# Minibinder mutants against a bacterial transposase

The target was a bacterial transposase IS204/IS1001/IS1096/IS1165 DDE domain-containing protein.

Target sequence: MDMFSPYYDIARKLFPNAKIVLDRFHIVQHLSRAMSRVRVQIMNQFDRKSHEYKALKRYWKLIQQESRKLSHKRFYRPTFRMHLTNREILKKLLSYSQELREHYELYQLLLFHFQEKQADHFLCKSYFSNCF

Starting minibinder: GPRYRKVQEQLGPDRYRVELIREDTGQRYIFLATRDQAQSPDLDGVTVAQTPDYVLLLIPYRDSRGRNMLLLLLARRRGDAFVAVAAIIIPLPQ

Predicted complex (target, then binder):
């Protein structure tokens, strides 16, 4: 499943009707930090010696990376004792917790929007005027 | 944009169950919130993007130090309401 597919319509509807004058650099940093905090919180729900804990700790970069940039190359992964692509590893990580998967999906939706920011020069007439 | 009213129930010292109700349709959006998020959200600034099965909510609020904050929620349909399943908090420029 394309990671953008369930939320693309939501993001498109939201942002064509709202222009955001945001410091794009700081927004992406805040999103990345927020995703990392969620990953660690969920990771700590597992025993430190568990497979899930070790995998979430080892492969944190896959969760932070924009999903479209995940490598398609298959390698043997000792952590899983399987030949896997990065996308397949990510799918396994997200299977450990529905909460992790749902936060990942929100993160990727927002990351796509702001890194794409080629949705450039957003001004939110009512919303972000009240916030800024 | 549409207007919302708020109903809340305190679950603990810093944990609230909040419902936003869109006044023209009665559509309910349910989430867990901190005291700051429950006490003074900017209801006129709420932005909603919705499909039949999912909604993204953007809810501005002020924290206890007066800082402008944005609560971003992903919610899924549960019965006749959307219930938040993920949240991100972004500090906004002051």
């Amino acid at each position: 499943m394309d990671m953008f597919s369930p939320y693309y319509d939501i993001a498109r509807k939201l942002f064509p009707n709202a222009k955001i004058v945001l410091d794009r650099f700081h927004i992406v940093q805040h999103l990345s930090r927020a995703m990392s905090r969620v990953r660690v919180q969920i990771m700590n729900q597992f025993d430190r010696k568990s497979h899930e804990y070790k995998a979430l700790k080892r492969y944190w970069k896959l969760i932070q990376q924009e999903s479209r940039k995940l490598s398609h190359k298959r390698f043997y992964r000792p952590t899983f004792r399987m030949h896997l692509t990065n996308r397949e590893i990510l799918k396994k990580l997200l299977s450990y917790s529905q909460e992790l998967r749902e936060h990942y999906e929100l993160y990727q939706l927002l990351l796509f929007h702001f890194q794409e920011k080629q949705a450039d020069h957003f001004l939110c007439k009512s919303y972000f005027s009240n916030c800024f | 944009g549409p207007r919302y009213r708020k109903v809340q129930e305190q679950l603990g010292p810093d944990r609230y169950r909040v419902e936003l109700i869109r006044e023209d349709t009665g559509q309910r959006y349910i989430f867990l919130a901190t005291r700051d998020q429950a006490q003074s959200p900017d209801l006129d600034g709420v932005t909603v993007a919705q499909t039949p099965d999912y909604v993204l909510l953007l809810i501005p609020y002020r924290d206890s130090r007066g800082r402008n904050m944005l609560l971003l929620l992903l919610a899924r349909r549960r019965g006749d309401a959307f219930v938040a399943v993920a949240a991100i908090i972004i500090p906004l420029p002051q």

All structures were modelled, and every effect on binding was predicted from those models rather than measured.

## L74S/A86G

In the starting design, which served as the first baseline, binder L74 on strand 6 lay against target L106, and binder A86 on strand 7 met target E102, H103 and L106. Changing them to serine and glycine was expected to hurt, so the baseline stood. The mutant could not be placed reliably on the target. Both mutations removed nonpolar surface beside target L106, a plausible cost, though their effects were not separated.

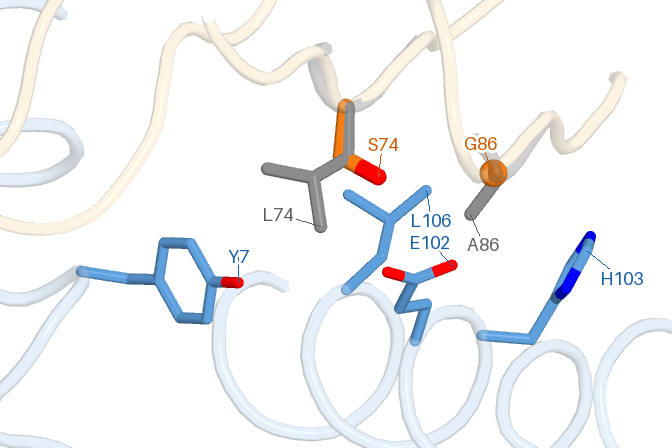
L74S and A86G near target Y7, E102, H103 and L106, with old side chains in gray, new ones in orange and target residues in blue. Here and below, any dashes link polar atoms that lie close in one sampled model; the description keeps to bonds found in a majority of the models.

## D42E/L56D

Binder D42 sat in a loop without consistent target contact, while L56 on strand 5 rested against target I10 and L14. The double mutant was expected to be a weaker binder and was dropped. Its position on the target was uncertain. A carboxylate facing two aliphatic side chains seemed a likelier cause than the conservative loop mutation, but neither was tested alone.

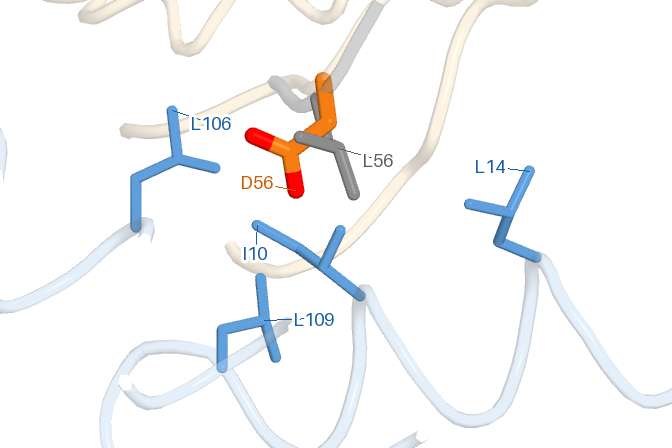
L56D overlaid near target I10, L14, L106 and L109.

## P60V/V85Y

On strand 5, binder P60 had no regular partner; on strand 7, V85 touched target E102. Together, valine and tyrosine at these positions were expected to hurt, and neither was kept. No dependable complex emerged. The tyrosine ring may have crowded target E102, or losing the proline may have altered the strand.

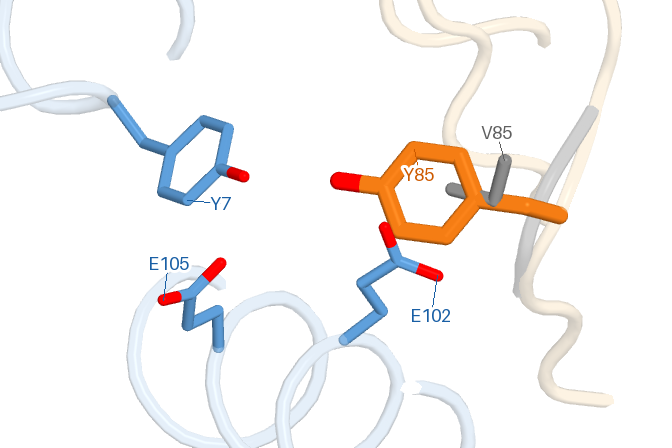
V85Y with target Y7, E102 and E105.

## L72Y

Binder L72, on strand 6, leaned against target L110. With tyrosine there, the design was expected to be a weaker binder than the baseline, which was retained. The modelling did not settle on a binding arrangement. A larger, rigid side chain with a polar tip probably fitted poorly against this nonpolar part of the target helix.

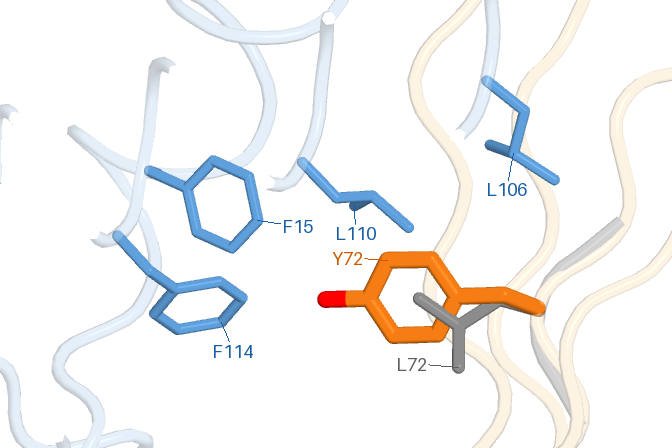
L72Y among target F15, L106, L110 and F114.

## P60F/R76N

Binder P60 lacked a lasting contact, whereas R76 on strand 6 formed a salt bridge with target E102 and lay near the like charge of target R101. This pair of mutations was expected to hurt and was set aside. New contacts could not be assigned with confidence. Losing the salt bridge may have outweighed any relief from repulsion, although the proline replacement could also have contributed.

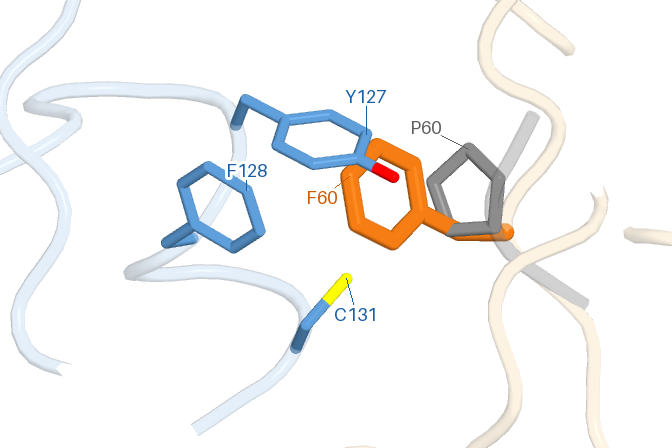
P60F alongside target Y127, F128 and C131.

## L70F

Phenylalanine replaced binder L70, a strand 6 residue with no persistent target contact in the baseline. The result was expected to be a weaker binder, so leucine stayed. The mutant had no well-defined placement, and the contacts did not explain the outcome.

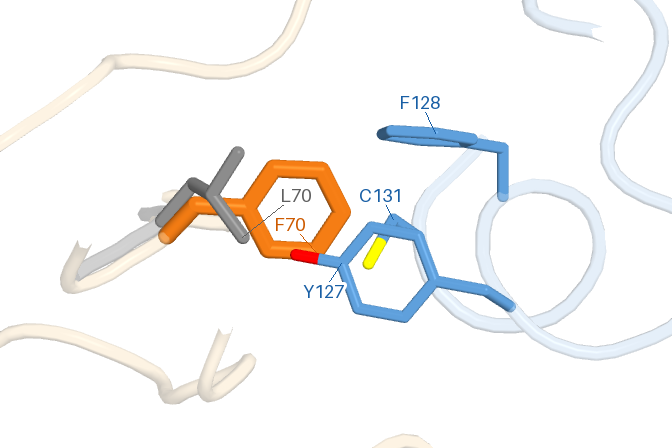
L70F overlaid near target Y127, F128 and C131.

## L74A/I88R

Binder L74 contacted target L106, and binder I88 on strand 7 nestled among target L31, L106 and Y107. Introducing alanine and arginine was expected to hurt, leaving the baseline unchanged. No trustworthy bound model was obtained. One mutation trimmed a hydrophobic side chain and the other brought a charge to a hydrophobic patch; either could have been responsible.

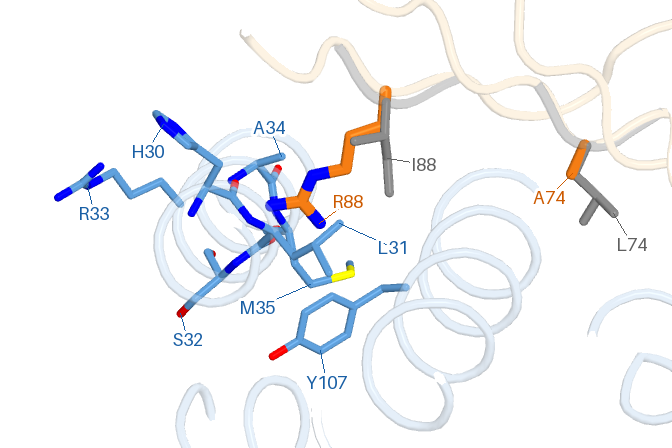
L74A and I88R with target residues including H30, L31, A34, M35 and Y107.

## T47S/L72G

Binder T47 on strand 4 only grazed target L14, while binder L72 lay against target L110. With both shortened, the mutant was expected to be a much stronger binder, and it became the baseline.

The binder sat differently on the target. Its S47 had no consistent contact, and G72 just brushed target L106. Removing bulk at position 72 may have let the sheet settle into a better fit, a reading that also suited the unfavorable L72Y. However, T47S came with it, so the gain belonged to the pair.

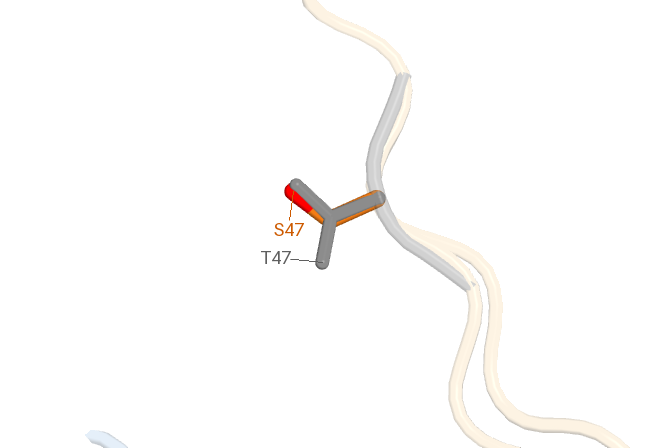
T47S in an overlay, with no target residue near enough to be drawn.

## P52I/I90Y

In the new baseline, binder P52 occupied a loop with no stable target contact, and I90 on strand 7 met target I27 and L31. These mutations were expected to hurt badly and were not carried forward. The bound orientation became uncertain. Tyrosine may have been too large for the aliphatic surface that isoleucine covered, though a change in loop shape could not be excluded.

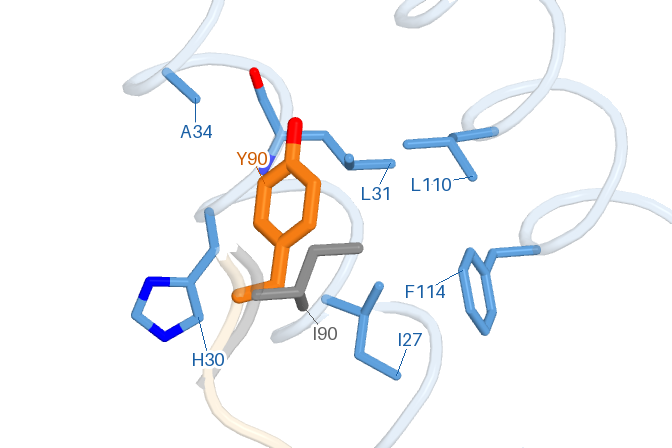
I90Y with target I27, H30, L31, A34, L110 and F114.

## P91L

Binder P91, toward the end of strand 7, rested on target H30. The leucine mutant was expected to be a far weaker binder, and proline was kept. No reliable interface was found. Proline's compact ring may have suited the histidine while also restraining the backbone, a combination leucine could not supply.

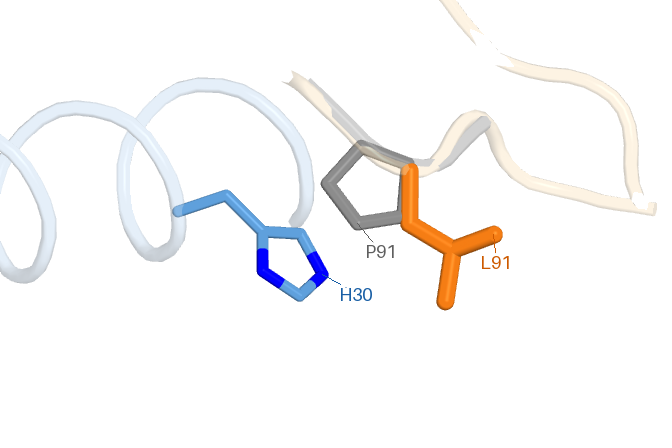
P91L beside target H30.

## I88L

Binder I88 now touched target L106, Y107 and L110. Exchanging it for its isomer leucine was expected to help, and the mutation joined the baseline. The binder shifted, with L88 keeping target L106 and Y107, reaching A34 and leaving L110. Moving the branch point farther from the backbone probably let the side chain span the two target helices more comfortably while remaining hydrophobic.

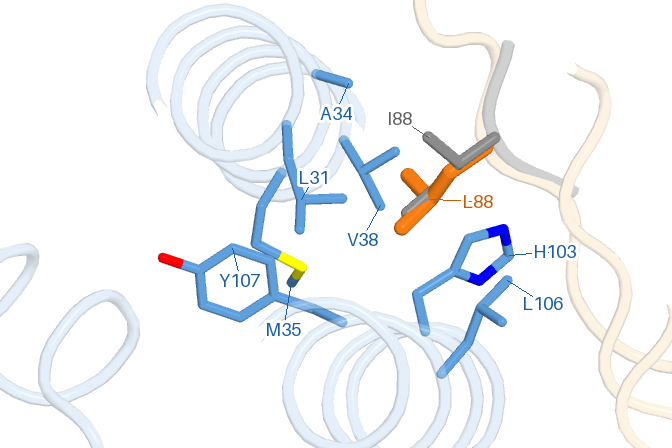
I88L among target L31, A34, M35, V38, H103, L106 and Y107.

## A86G

Binder A86, still against target E102, H103 and L106, was this time mutated alone. Losing its methyl group was expected to hurt severely, so the baseline held. The mutant lacked a convincing bound position. That methyl probably filled a small space against the helix. Glycine may also have loosened the strand next to binder A87, whose backbone hydrogen-bonded to target H103 in the starting design.

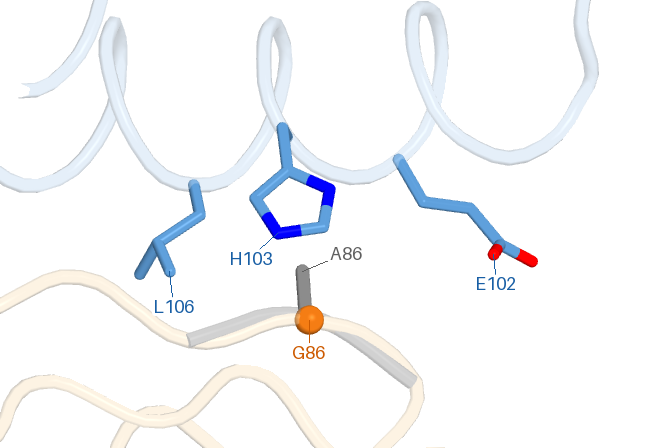
A86G facing target E102, H103 and L106.

## Y54R/I89S

Binder Y54 on strand 5 had no steady partner, and I89 on strand 7 made only glancing contact with target A34 and R37. The mutant was expected to be a stronger binder and was adopted as the baseline.

Binder R54 formed a salt bridge with target E105 and lay against F132, while S89 kept the same faint contacts. As the binder shifted, its L88 regained target L110 and its I90 picked up target H30. Arginine's long, positively charged side chain offered a plausible explanation, but a contribution from I89S remained possible.

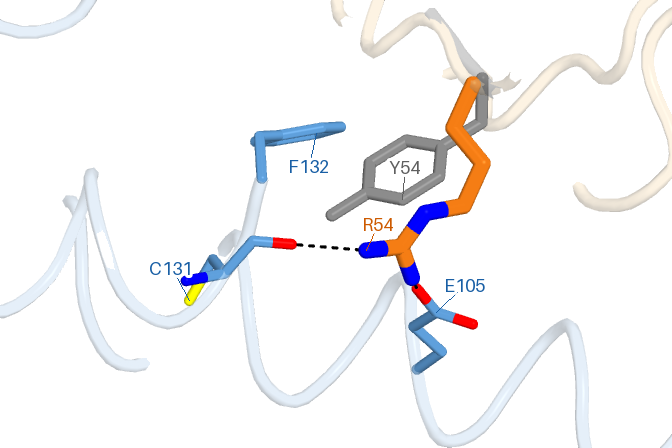
Y54R with target E105, C131 and F132.

## G45Y/L73A

Binder G45 lay in a loop without sustained target contact, and L73 on strand 6 skimmed target L106. The mutant was expected to bind about as well as the baseline and was not adopted. Despite a shift in placement, Y45 found no regular partner and A73 still only skimmed target L106. Neither side chain appeared to carry much of the interface.

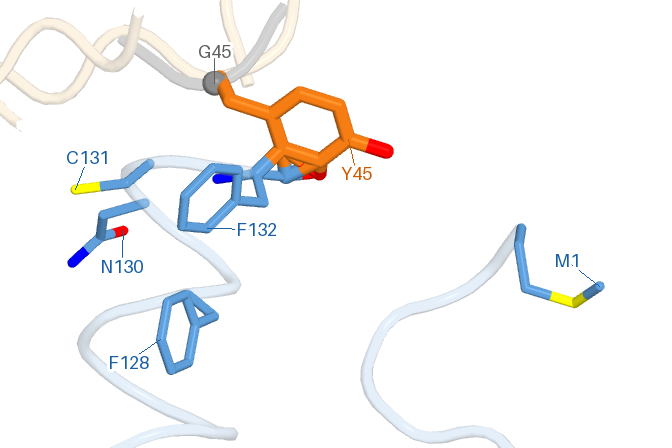
G45Y overlaid near target M1, F128, N130, C131 and F132.

## S40G/V55A

Neither binder S40, in a loop, nor V55, on strand 5, consistently touched the target. Shrinking both was expected to make little difference, and the baseline remained. The binder moved somewhat: its A55 lightly touched target I10, its L56 gained target L109, and its L88 lost target L110. The gained and lost hydrophobic contacts may have roughly cancelled.

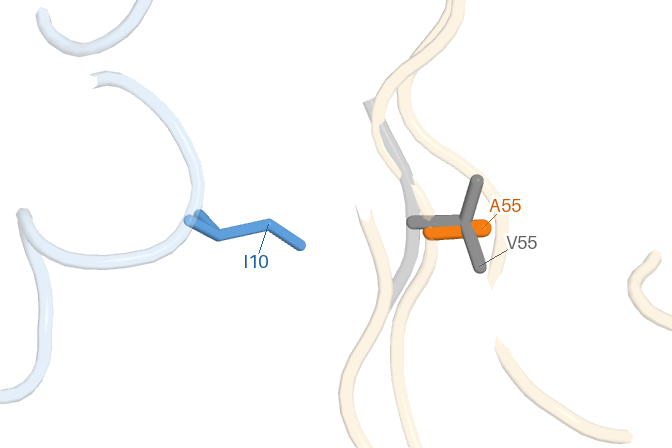
V55A beside target I10.

## L88R

Binder L88 sat among target A34, L106, Y107 and L110. With arginine in its place, the design was expected to be a much weaker binder, and the mutation was discarded. No credible complex was modelled. Burying a charge in this largely nonpolar pocket was the likely cost, consistent with the earlier L74A/I88R mutant.

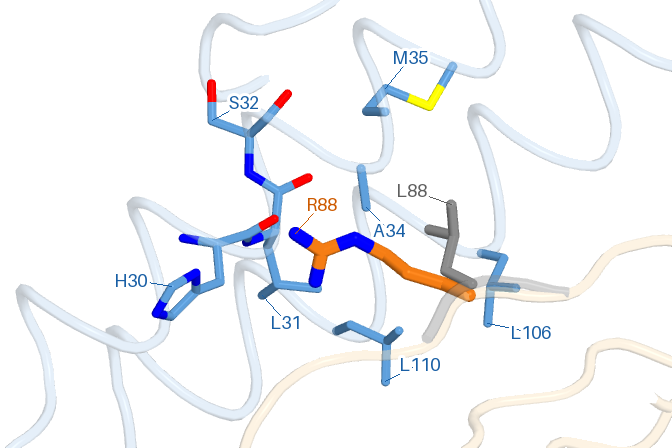
L88R with target residues including L31, A34, M35, L106 and L110.

## T47S/Y54R/L72G/I88L/I89S

The best design overall combined T47S/L72G, I88L and Y54R/I89S. It was expected to be a much stronger binder than the start, and its interface was modelled with confidence.

Final sequence: GPRYRKVQEQLGPDRYRVELIREDTGQRYIFLATRDQAQSPDLDGVSVAQTPDRVLLLIPYRDSRGRNMLLGLLARRRGDAFVAVAALSIPLPQ

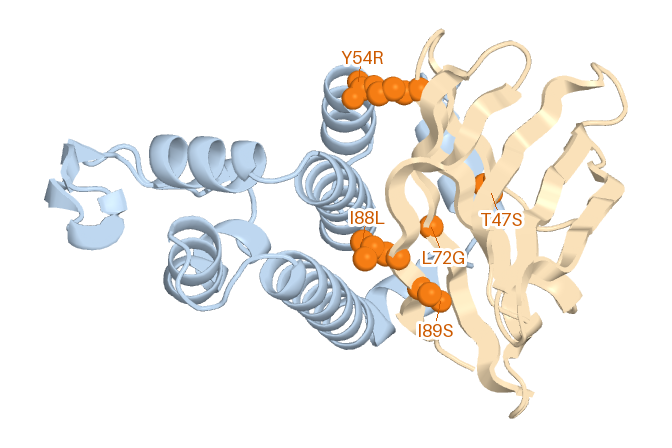
The whole final complex, with the target in pale blue, the binder in pale orange and side chains that differ from the start as orange spheres.

## What the predictions favored

The predictions favored a binder sheet presenting small and medium nonpolar side chains to the target's helices. Strand 7 carried much of the interface, and single mutants gave the clearest preferences there: alanine over glycine at binder position 86, leucine over isoleucine or arginine at 88, and proline over leucine at 91. Binder A87 supplied a backbone hydrogen bond to target H103, and binder I90 covered target H30 and L31.

Around this core, the final model paired binder L58 with target L14, binder L70 with target F114, and binder L74 with target E105 and L106. Positive charge suited the target's acidic patch, where binder R54 formed a salt bridge with E105 and binder R76 with both E102 and E105. Glycine appeared to suit binder position 72, although the evidence for it and for both arginines came from double mutants.

The predictions argued against charge at binder position 88 and aromatic rings at 70 or 72, those rings having been tested only in the starting design. Less directly, double mutants cautioned against aspartate at 56, a shortened side chain at 74, and tyrosine at 85 or 90.